Reshaping a minibinder against an L-2-amino-thiazoline-4-carboxylic acid hydrolase

The target is L-2-amino-thiazoline-4-carboxylic acid hydrolase, an enzyme from Bacillota, and the sequence used here may cover only one domain. The site is a surface made largely of loops and short stretches of helix, where the 90-residue binder rests its first and third helices.

Target sequence: MGKIRSTDEPVGRMAKLMAELHYFMAKEMIDRLGEEKGKEAVRAAITKFGEARAEVMLEEAKEKGLEINAETFSKIKDMPSISWEKDPDNPCDMTYCPMHDMWEQLEAEDIGALYCEIDAVLYNKFNLDFQRPLCKTNGDRCCRFIVKDRK

Starting binder: GFPLENIPAEELTDYQLYLRELWRKAVFNEEVLKKKQKDPGSPPREEELKAFTAELKGFIDKLNAGTITPKDAEDLLILINPIDMDMITH

The two are predicted to dock like this:
Amino acid sequence: MGKIRSTDEPVGRMAKLMAELHYFMAKEMIDRLGEEKGKEAVRAAITKFGEARAEVMLEEAKEKGLEINAETFSKIKDMPSISWEKDPDNPCDMTYCPMHDMWEQLEAEDIGALYCEIDAVLYNKFNLDFQRPLCKTNGDRCCRFIVKDRK
Amino acid sequence: GFPLENIPAEELTDYQLYLRELWRKAVFNEEVLKKKQKDPGSPPREEELKAFTAELKGFIDKLNAGTITPKDAEDLLILINPIDMDMITH
């Protein structure tokens, strides 16, 4: 079992707990429904979670009179990336993610990758173009984020 | 530097651990900004980058002096997680 608790700051600790919760829920769904139907159910749950998060963020933007764009996303996003680390020479490259760290310890990066699909849901709701050509859950050295205002 | 940087984590409260990581992230962003300021980028953005750097340094000074408030920490978090710097400009 991977380490859930450490001397990490509270946001990072909660991110590891979220990653572990995702793992146990997704694994149970896959075990009971089979690989294909189980992963489909997991993706549906992740999509609904992302949509719910985005709805709250969009309501906040509306209340503050902000346009729906990448600048607004950065101001009101609901999950602060305190323990995530970036490459100082390539800041779009995330070299450490506490959620990935948990899934790596659980030997479950393939299950973890299903959670990471939530990023596309959030960015799409904010009318942003999103690509992630490198992913740590796929064995790459970093997660590379490319996010642009649509149009 | 930051007064809590070298204190063992088991001696820190959760809020102090959060502030230490926030300080580390602020320093990282300042380093990234210094590298970008060496690039002869668009003249219209030069003043915006200077203002951003000055604001960030102001928060770092408060962290180092131990005078940062919870509201300051929240504002700093919003400032130093700039999708614009890393993800929007691609």

Every structure and every effect on binding described here is computed by a structure prediction model, not measured. Each candidate applies one or more swaps to the best design so far and is compared with it. Swaps always name binder residues, and they are kept only when predicted binding improves.

The first candidate, Leu22Tyr + Asp84Glu, is predicted to impair binding. Binder Leu22 only grazes target Ile82, and binder Asp84 has no consistent partner. Both replacements are larger, and the model can no longer place the binder reliably, but these sparse contacts do not explain why.

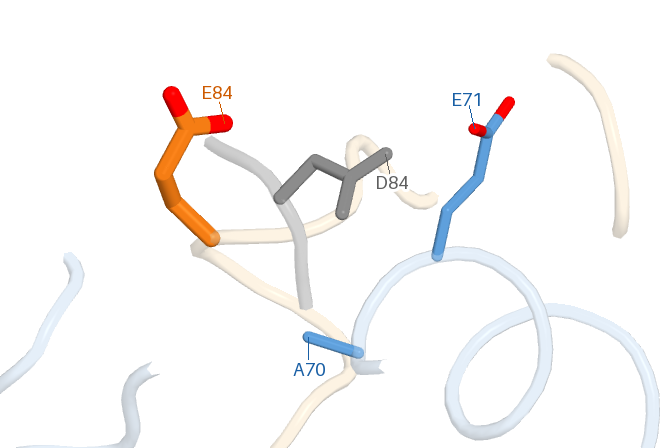
Asp84Glu is shown near target Ala70 and Glu71, with the old side chain gray, the new one orange and target residues blue, as in all close-ups. Throughout, dashed lines are the polar contacts of just the one model drawn; the discussion ignores those that don't recur across predictions.

With Lys25Ala, the modelled interaction gets weaker. The binder's lysine lies against target Ile82 and donates a hydrogen bond to the backbone of target Ser81. Alanine has neither the reach nor the amino group for this, which probably explains why the binder's position becomes uncertain.

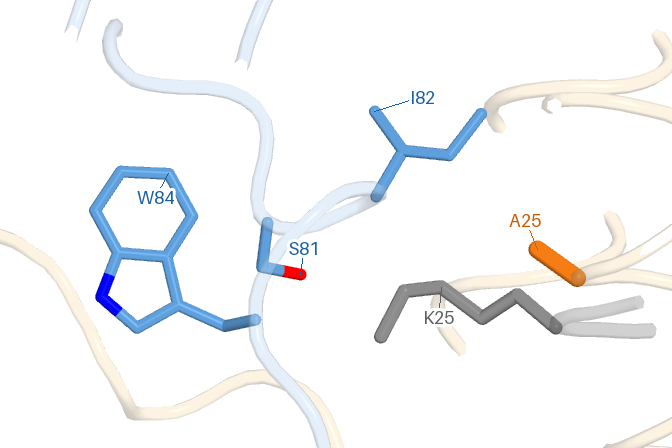
Lys25Ala is shown with target Ser81, Ile82 and Trp84.

For Asp14Glu + Glu21Ile + Asp84Glu, the predicted effect is strongly negative. Binder Asp14 touches target Pro10 and forms a salt bridge with target Arg13, while binder Glu21 rests on target Glu9 and Ile82. A longer acid could misalign the bridge, and branched isoleucine could fit poorly, but no dependable complex emerges to separate the causes.

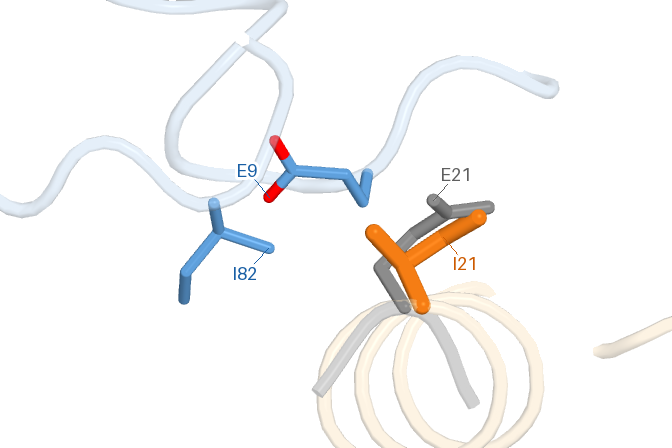
Glu21Ile is shown with target Glu9 and Ile82.

Tyr18Gln + His90Glu weakens the modelled interaction and leaves the docking unresolved. Binder Tyr18 covers target Val11 and Ile82, whereas binder His90 has no lasting contact. Taking an aromatic ring off that hydrophobic patch is the likelier cause, though neither swap is tested alone.

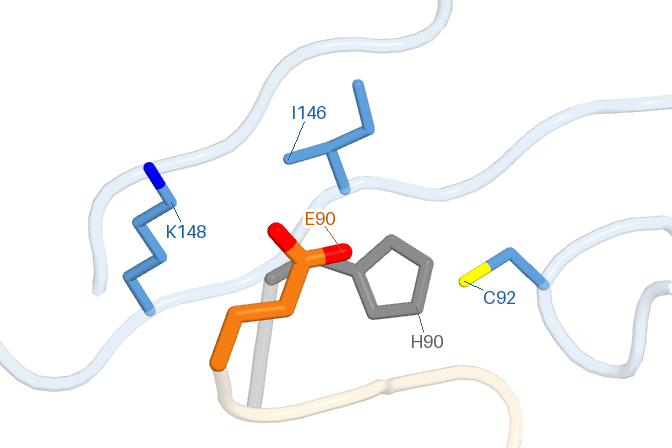
His90Glu is shown with target Cys92, Ile146 and Lys148.

Lys35Arg + Lys71Ala is predicted to improve binding. Binder Arg35 preserves the lysine's salt bridge to target Asp89 and adds a hydrogen bond to the backbone of target Pro88. Arginine's broad guanidinium group can serve several acceptors, which may suit this loop. Binder position 71 makes no regular contact before or after, yet its contribution cannot be excluded. Both swaps enter the best design so far.

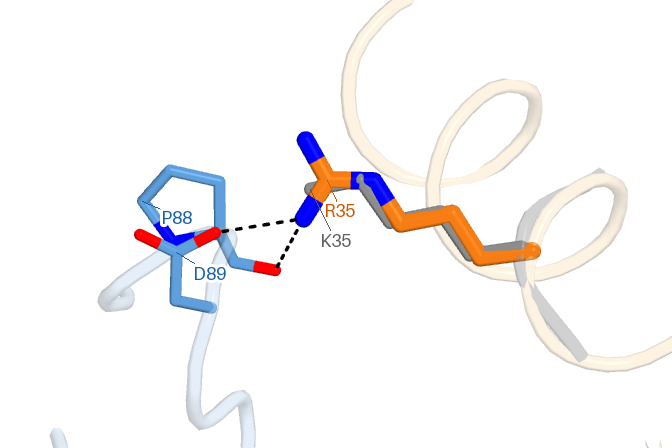
Lys35Arg is shown with target Pro88 and Asp89.

Ala9Tyr has a negative predicted effect. The small alanine, in a binder loop, sits against target Thr7. With tyrosine the model finds no convincing arrangement, suggesting that this spot has little room for a ring.

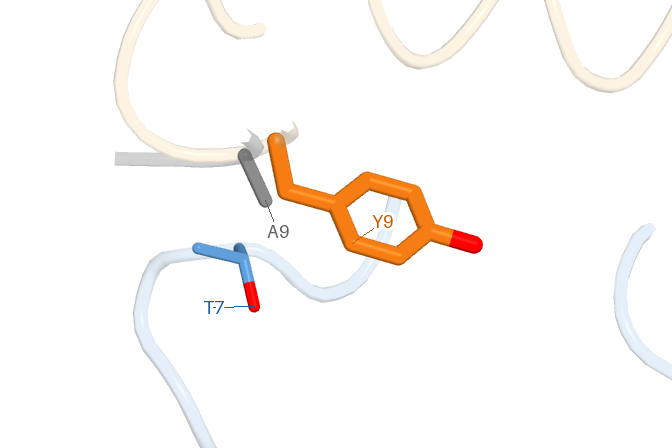
Ala9Tyr is shown with target Thr7.

The modelled interaction gets weaker with Glu10Asp + Leu17Ile + Arg35Gln. Binder Glu10 and Leu17 both touch target Thr7, and Leu17 also meets target Glu9. The swaps shorten one side chain, move the branch point of another and remove the charge that pairs with target Asp89. Any of these might account for the binder's now doubtful placement.

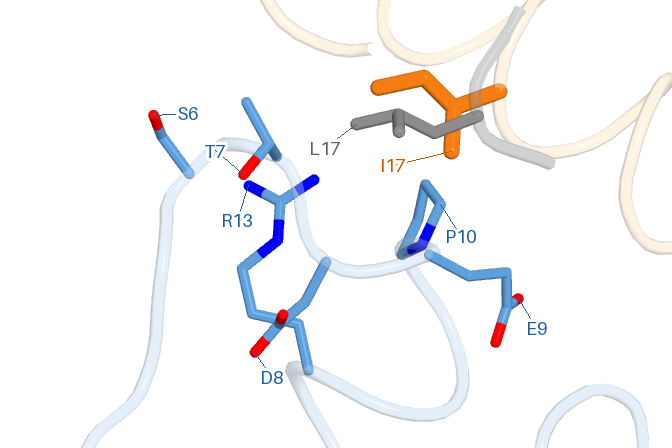
Leu17Ile is shown with the target stretch from Ser6 to Pro10, along with Arg13.

Glu21Lys + Lys25Met is predicted to impair binding. Binder Lys21 keeps the contact with target Glu9, reaches target Ile82 and Ser83, and forms a salt bridge with target Glu85. Binder Met25 still touches target Ile82 but cannot donate the hydrogen bond to target Ser81. Other contacts shift too, including loss of the bridge that binder Asp84 makes to target Lys86 in the best design so far. An attractive new charge pair need not outweigh what goes missing.

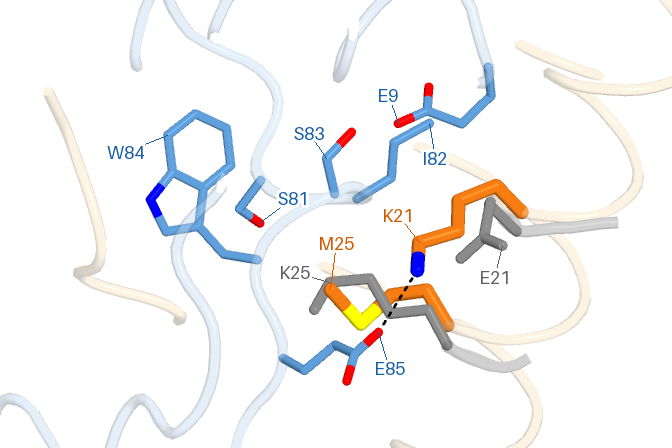
Glu21Lys + Lys25Met is shown with target Glu9 and the stretch from Ser81 to Glu85.

Predicted binding falls sharply with Leu17Thr + Glu21Ser, and the binder has no well-defined position. The original side chains, a helical turn apart, both lean on target Glu9. Their small polar replacements probably leave that surface uncovered, and both are less inclined to form a helix.

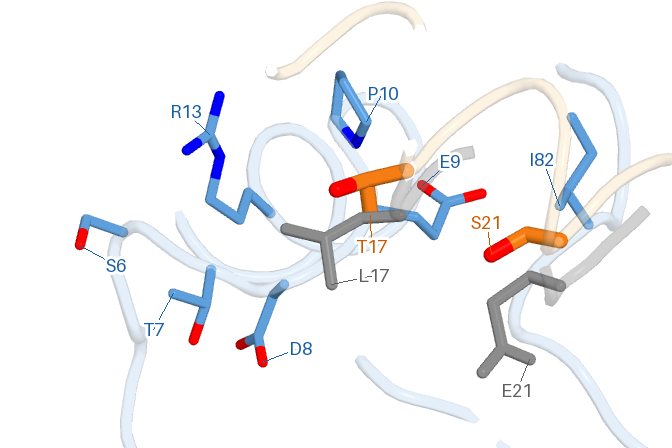
Leu17Thr + Glu21Ser is shown with target residues including Thr7, Glu9 and Ile82.

Glu21Val on its own weakens the modelled interaction. The contact with target Glu9 gives way to an uncertain complex. Valine, isoleucine and serine here all accompany a loss of clear docking, while lysine does not, so a long, flexible side chain may matter.

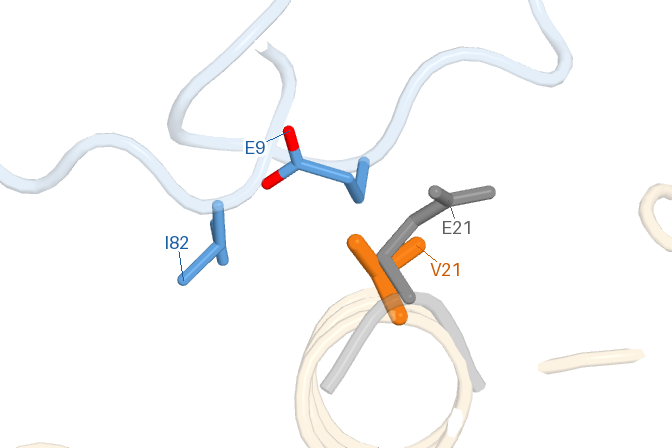
Glu21Val is shown with target Glu9 and Ile82.

The predicted effect of Asp14Asn is negative. Asparagine still touches target Pro10, but the salt bridge with target Arg13 becomes a hydrogen bond. The two side chains are nearly the same shape, which points to the lost charge, although contacts also rearrange around the binder's third helix.

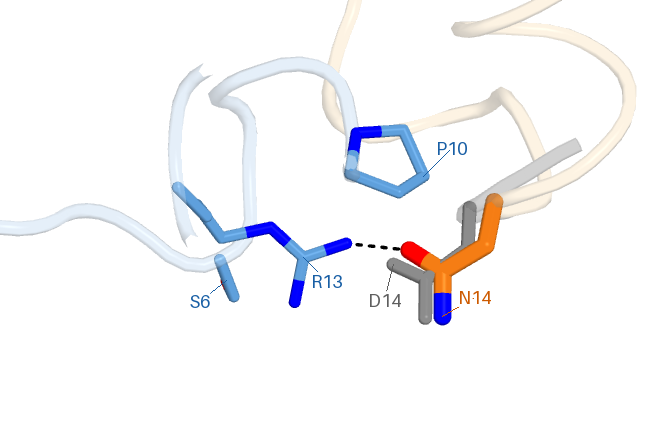
Asp14Asn is shown with target Ser6, Pro10 and Arg13.

Tyr18Phe + Glu21Gln + Phe28Val is predicted to impair binding. Binder Phe18 stays against target Ile82, and binder Gln21 gains a hydrogen bond to that residue's backbone. Binder Val28, however, reaches only target Lys86, where phenylalanine also covers target Asp87 and Pro88. Binder Arg35 loses its backbone hydrogen bond as well. Reduced coverage of this loop is a plausible cause, though not an isolated one.

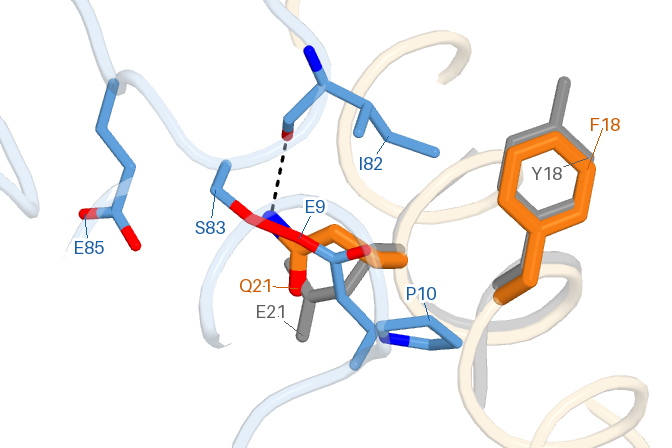
Tyr18Phe + Glu21Gln is shown with target Glu9, Pro10, Ile82, Ser83 and Glu85.

With Asp14Met + Asn81Trp + Met85Asp, the modelled interaction gets weaker and the binding arrangement is unclear. Methionine cannot pair with target Arg13, and bulky tryptophan replaces binder Asn81, which hydrogen bonds to the backbone of target Ser74. Aspartate brings a charge to where binder Met85 nestles against target Phe73 and Ser74. Each change could be costly.

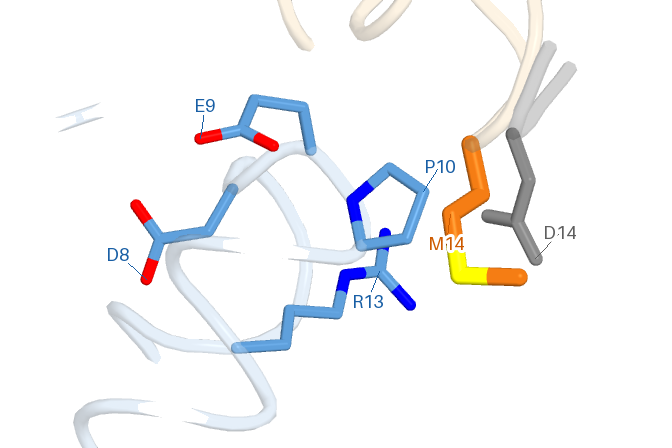
Asp14Met is shown with target Asp8, Glu9, Pro10 and Arg13.

Glu30Tyr has a negative predicted effect. Neither side chain holds a contact with the target. Elsewhere, binder Lys25 and His90 gain interactions, while binder Leu77 slips off target Pro80. These indirect shifts offer no clear explanation.

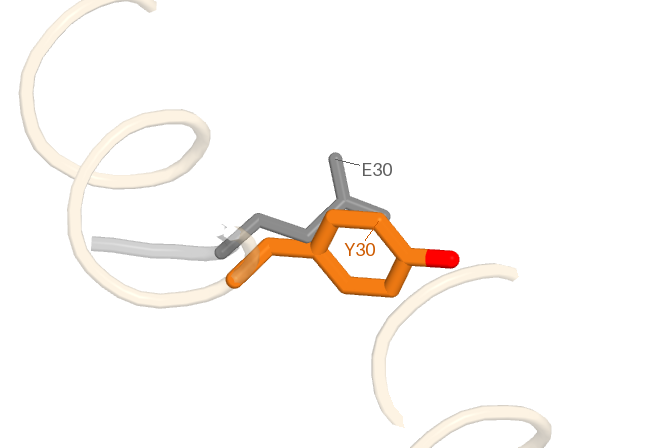
Glu30Tyr is shown with no target residue close enough to be drawn.

Pro44Phe + Pro82Val + Met87Phe is predicted to improve binding greatly. Binder Pro82 only brushes target Ser74, whereas valine settles against target Lys75. Binder Phe87 takes over methionine's contact with target Pro91, and position 44 stays out of the interface. Elsewhere, binder Leu22 meets target Ile82, binder Val32 meets target Pro88, and binder Lys25 gains a hydrogen bond to the backbone of target Trp84.

Aromatic rings stack well on proline, and removing prolines may steady the binder's second and third helices. The credit cannot be divided among the swaps, and all three are carried forward.

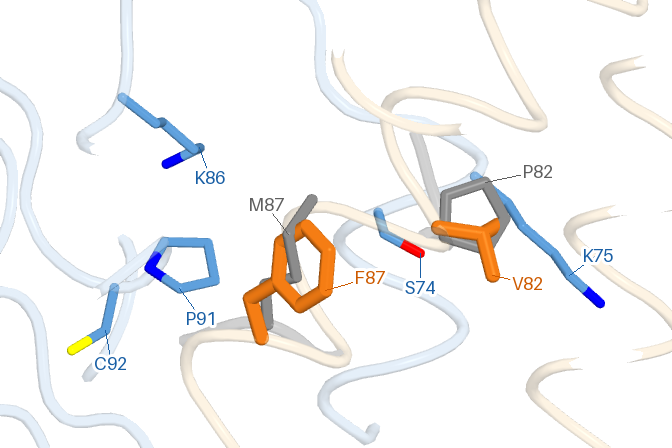
Met87Phe + Pro82Val is shown with target Ser74, Lys75, Lys86, Pro91 and Cys92.

Glu10Pro leaves predicted binding essentially unchanged and is not kept. The glutamate's contact with target Thr7 disappears, as does that of binder Lys36 with target Pro91. Both appear dispensable in this design.

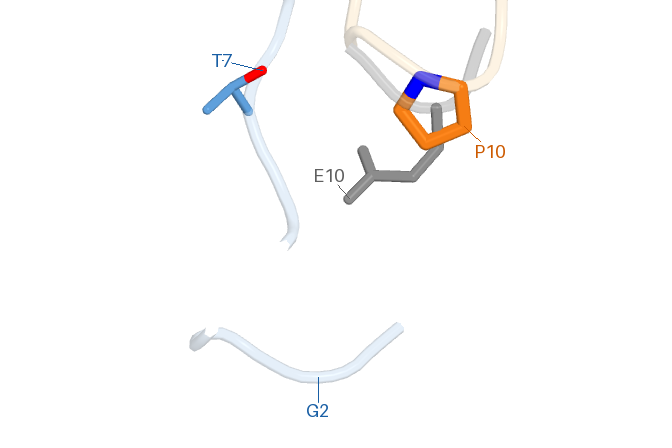
Glu10Pro is shown with target Gly2 and Thr7.

With Glu48Lys, the modelled interaction gets stronger. This position on the binder's second helix has no stable target contact with either residue, so contacts do not explain the gain. The charge reversal might act on the binder's own fold or on long-range electrostatics. The swap joins the best design so far.

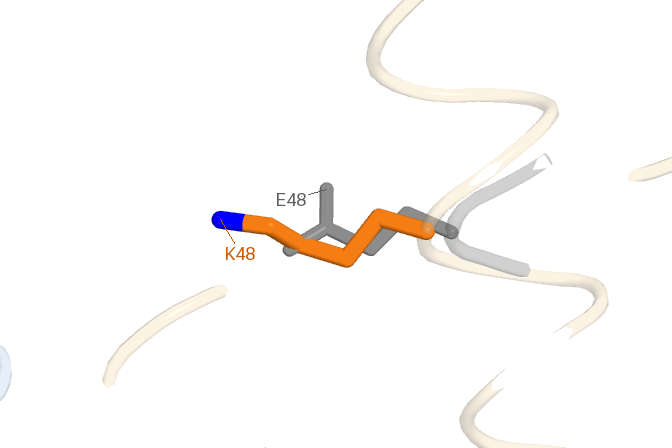
Glu48Lys is shown with no target residue near enough to appear.

Phe28Val + Phe87Asn is predicted to impair binding. Binder Val28 keeps target Lys86 but loses target Pro88. Binder Asn87 still touches target Pro91, though with a small polar group, and binder Leu77 leaves target Ile82. The result fits a preference for broad rings against these prolines, without showing which ring matters more.

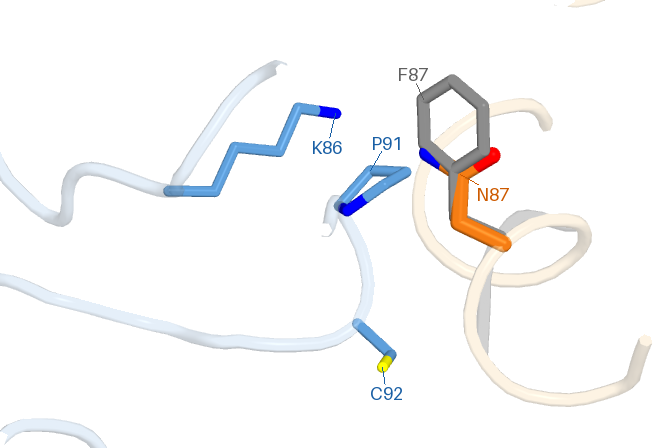
Phe87Asn is shown with target Lys86, Pro91 and Cys92.

The best design overall carries Lys35Arg + Pro44Phe + Glu48Lys + Lys71Ala + Pro82Val + Met87Phe. It is predicted to bind far better than the starting binder, and its interface is modelled with confidence.

Final binder: GFPLENIPAEELTDYQLYLRELWRKAVFNEEVLKRKQKDPGSPFREEKLKAFTAELKGFIDKLNAGTITPADAEDLLILINVIDMDFITH

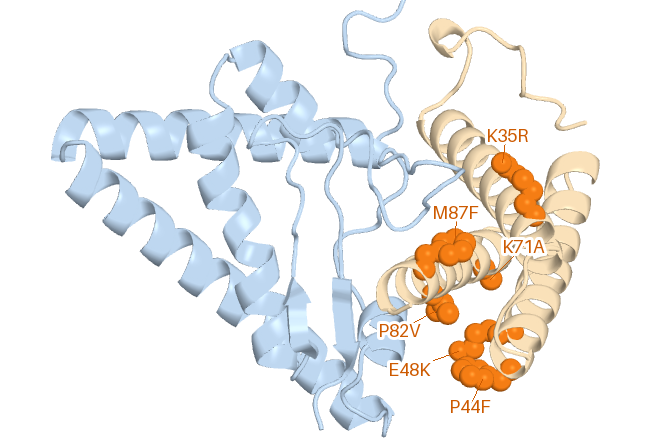
The whole final complex is shown with the target pale blue, the binder pale orange and the side chains that differ from the start as orange spheres.

The predictions favor a binder that surrounds target Ile82 with Tyr18, Leu22 and Leu77 and anchors this patch with polar side chains. Single swaps support a negative charge at binder position 14 for target Arg13, and Lys25 for the target backbone at Ser81 and Trp84. They also favor a small residue at binder position 9 and a long one at 21, where nothing tried surpasses glutamate.

Along the target's proline-bearing loop, the predictions favor binder Phe28 against Pro88, binder Phe87 against Pro91 and binder Arg35 paired with Asp89, although this evidence comes from combined swaps. In the final model, binder Asp84 also pairs with target Lys86, binder Val82 rests on target Lys75, and binder Met85 and Ile88 cover a hydrophobic surface spanning target Phe73, Phe145 and Val147. Binder Ile88 also forms a backbone hydrogen bond with that valine.

The changes to avoid, on these predictions, are neutralizing the binder's charged anchors, shrinking its side chains at 17, 21 and 25, adding bulk at 9, and trading its interface rings for small or polar groups. Positions outside the interface also deserve testing, since the model favors lysine at binder position 48 and disfavors tyrosine at 30.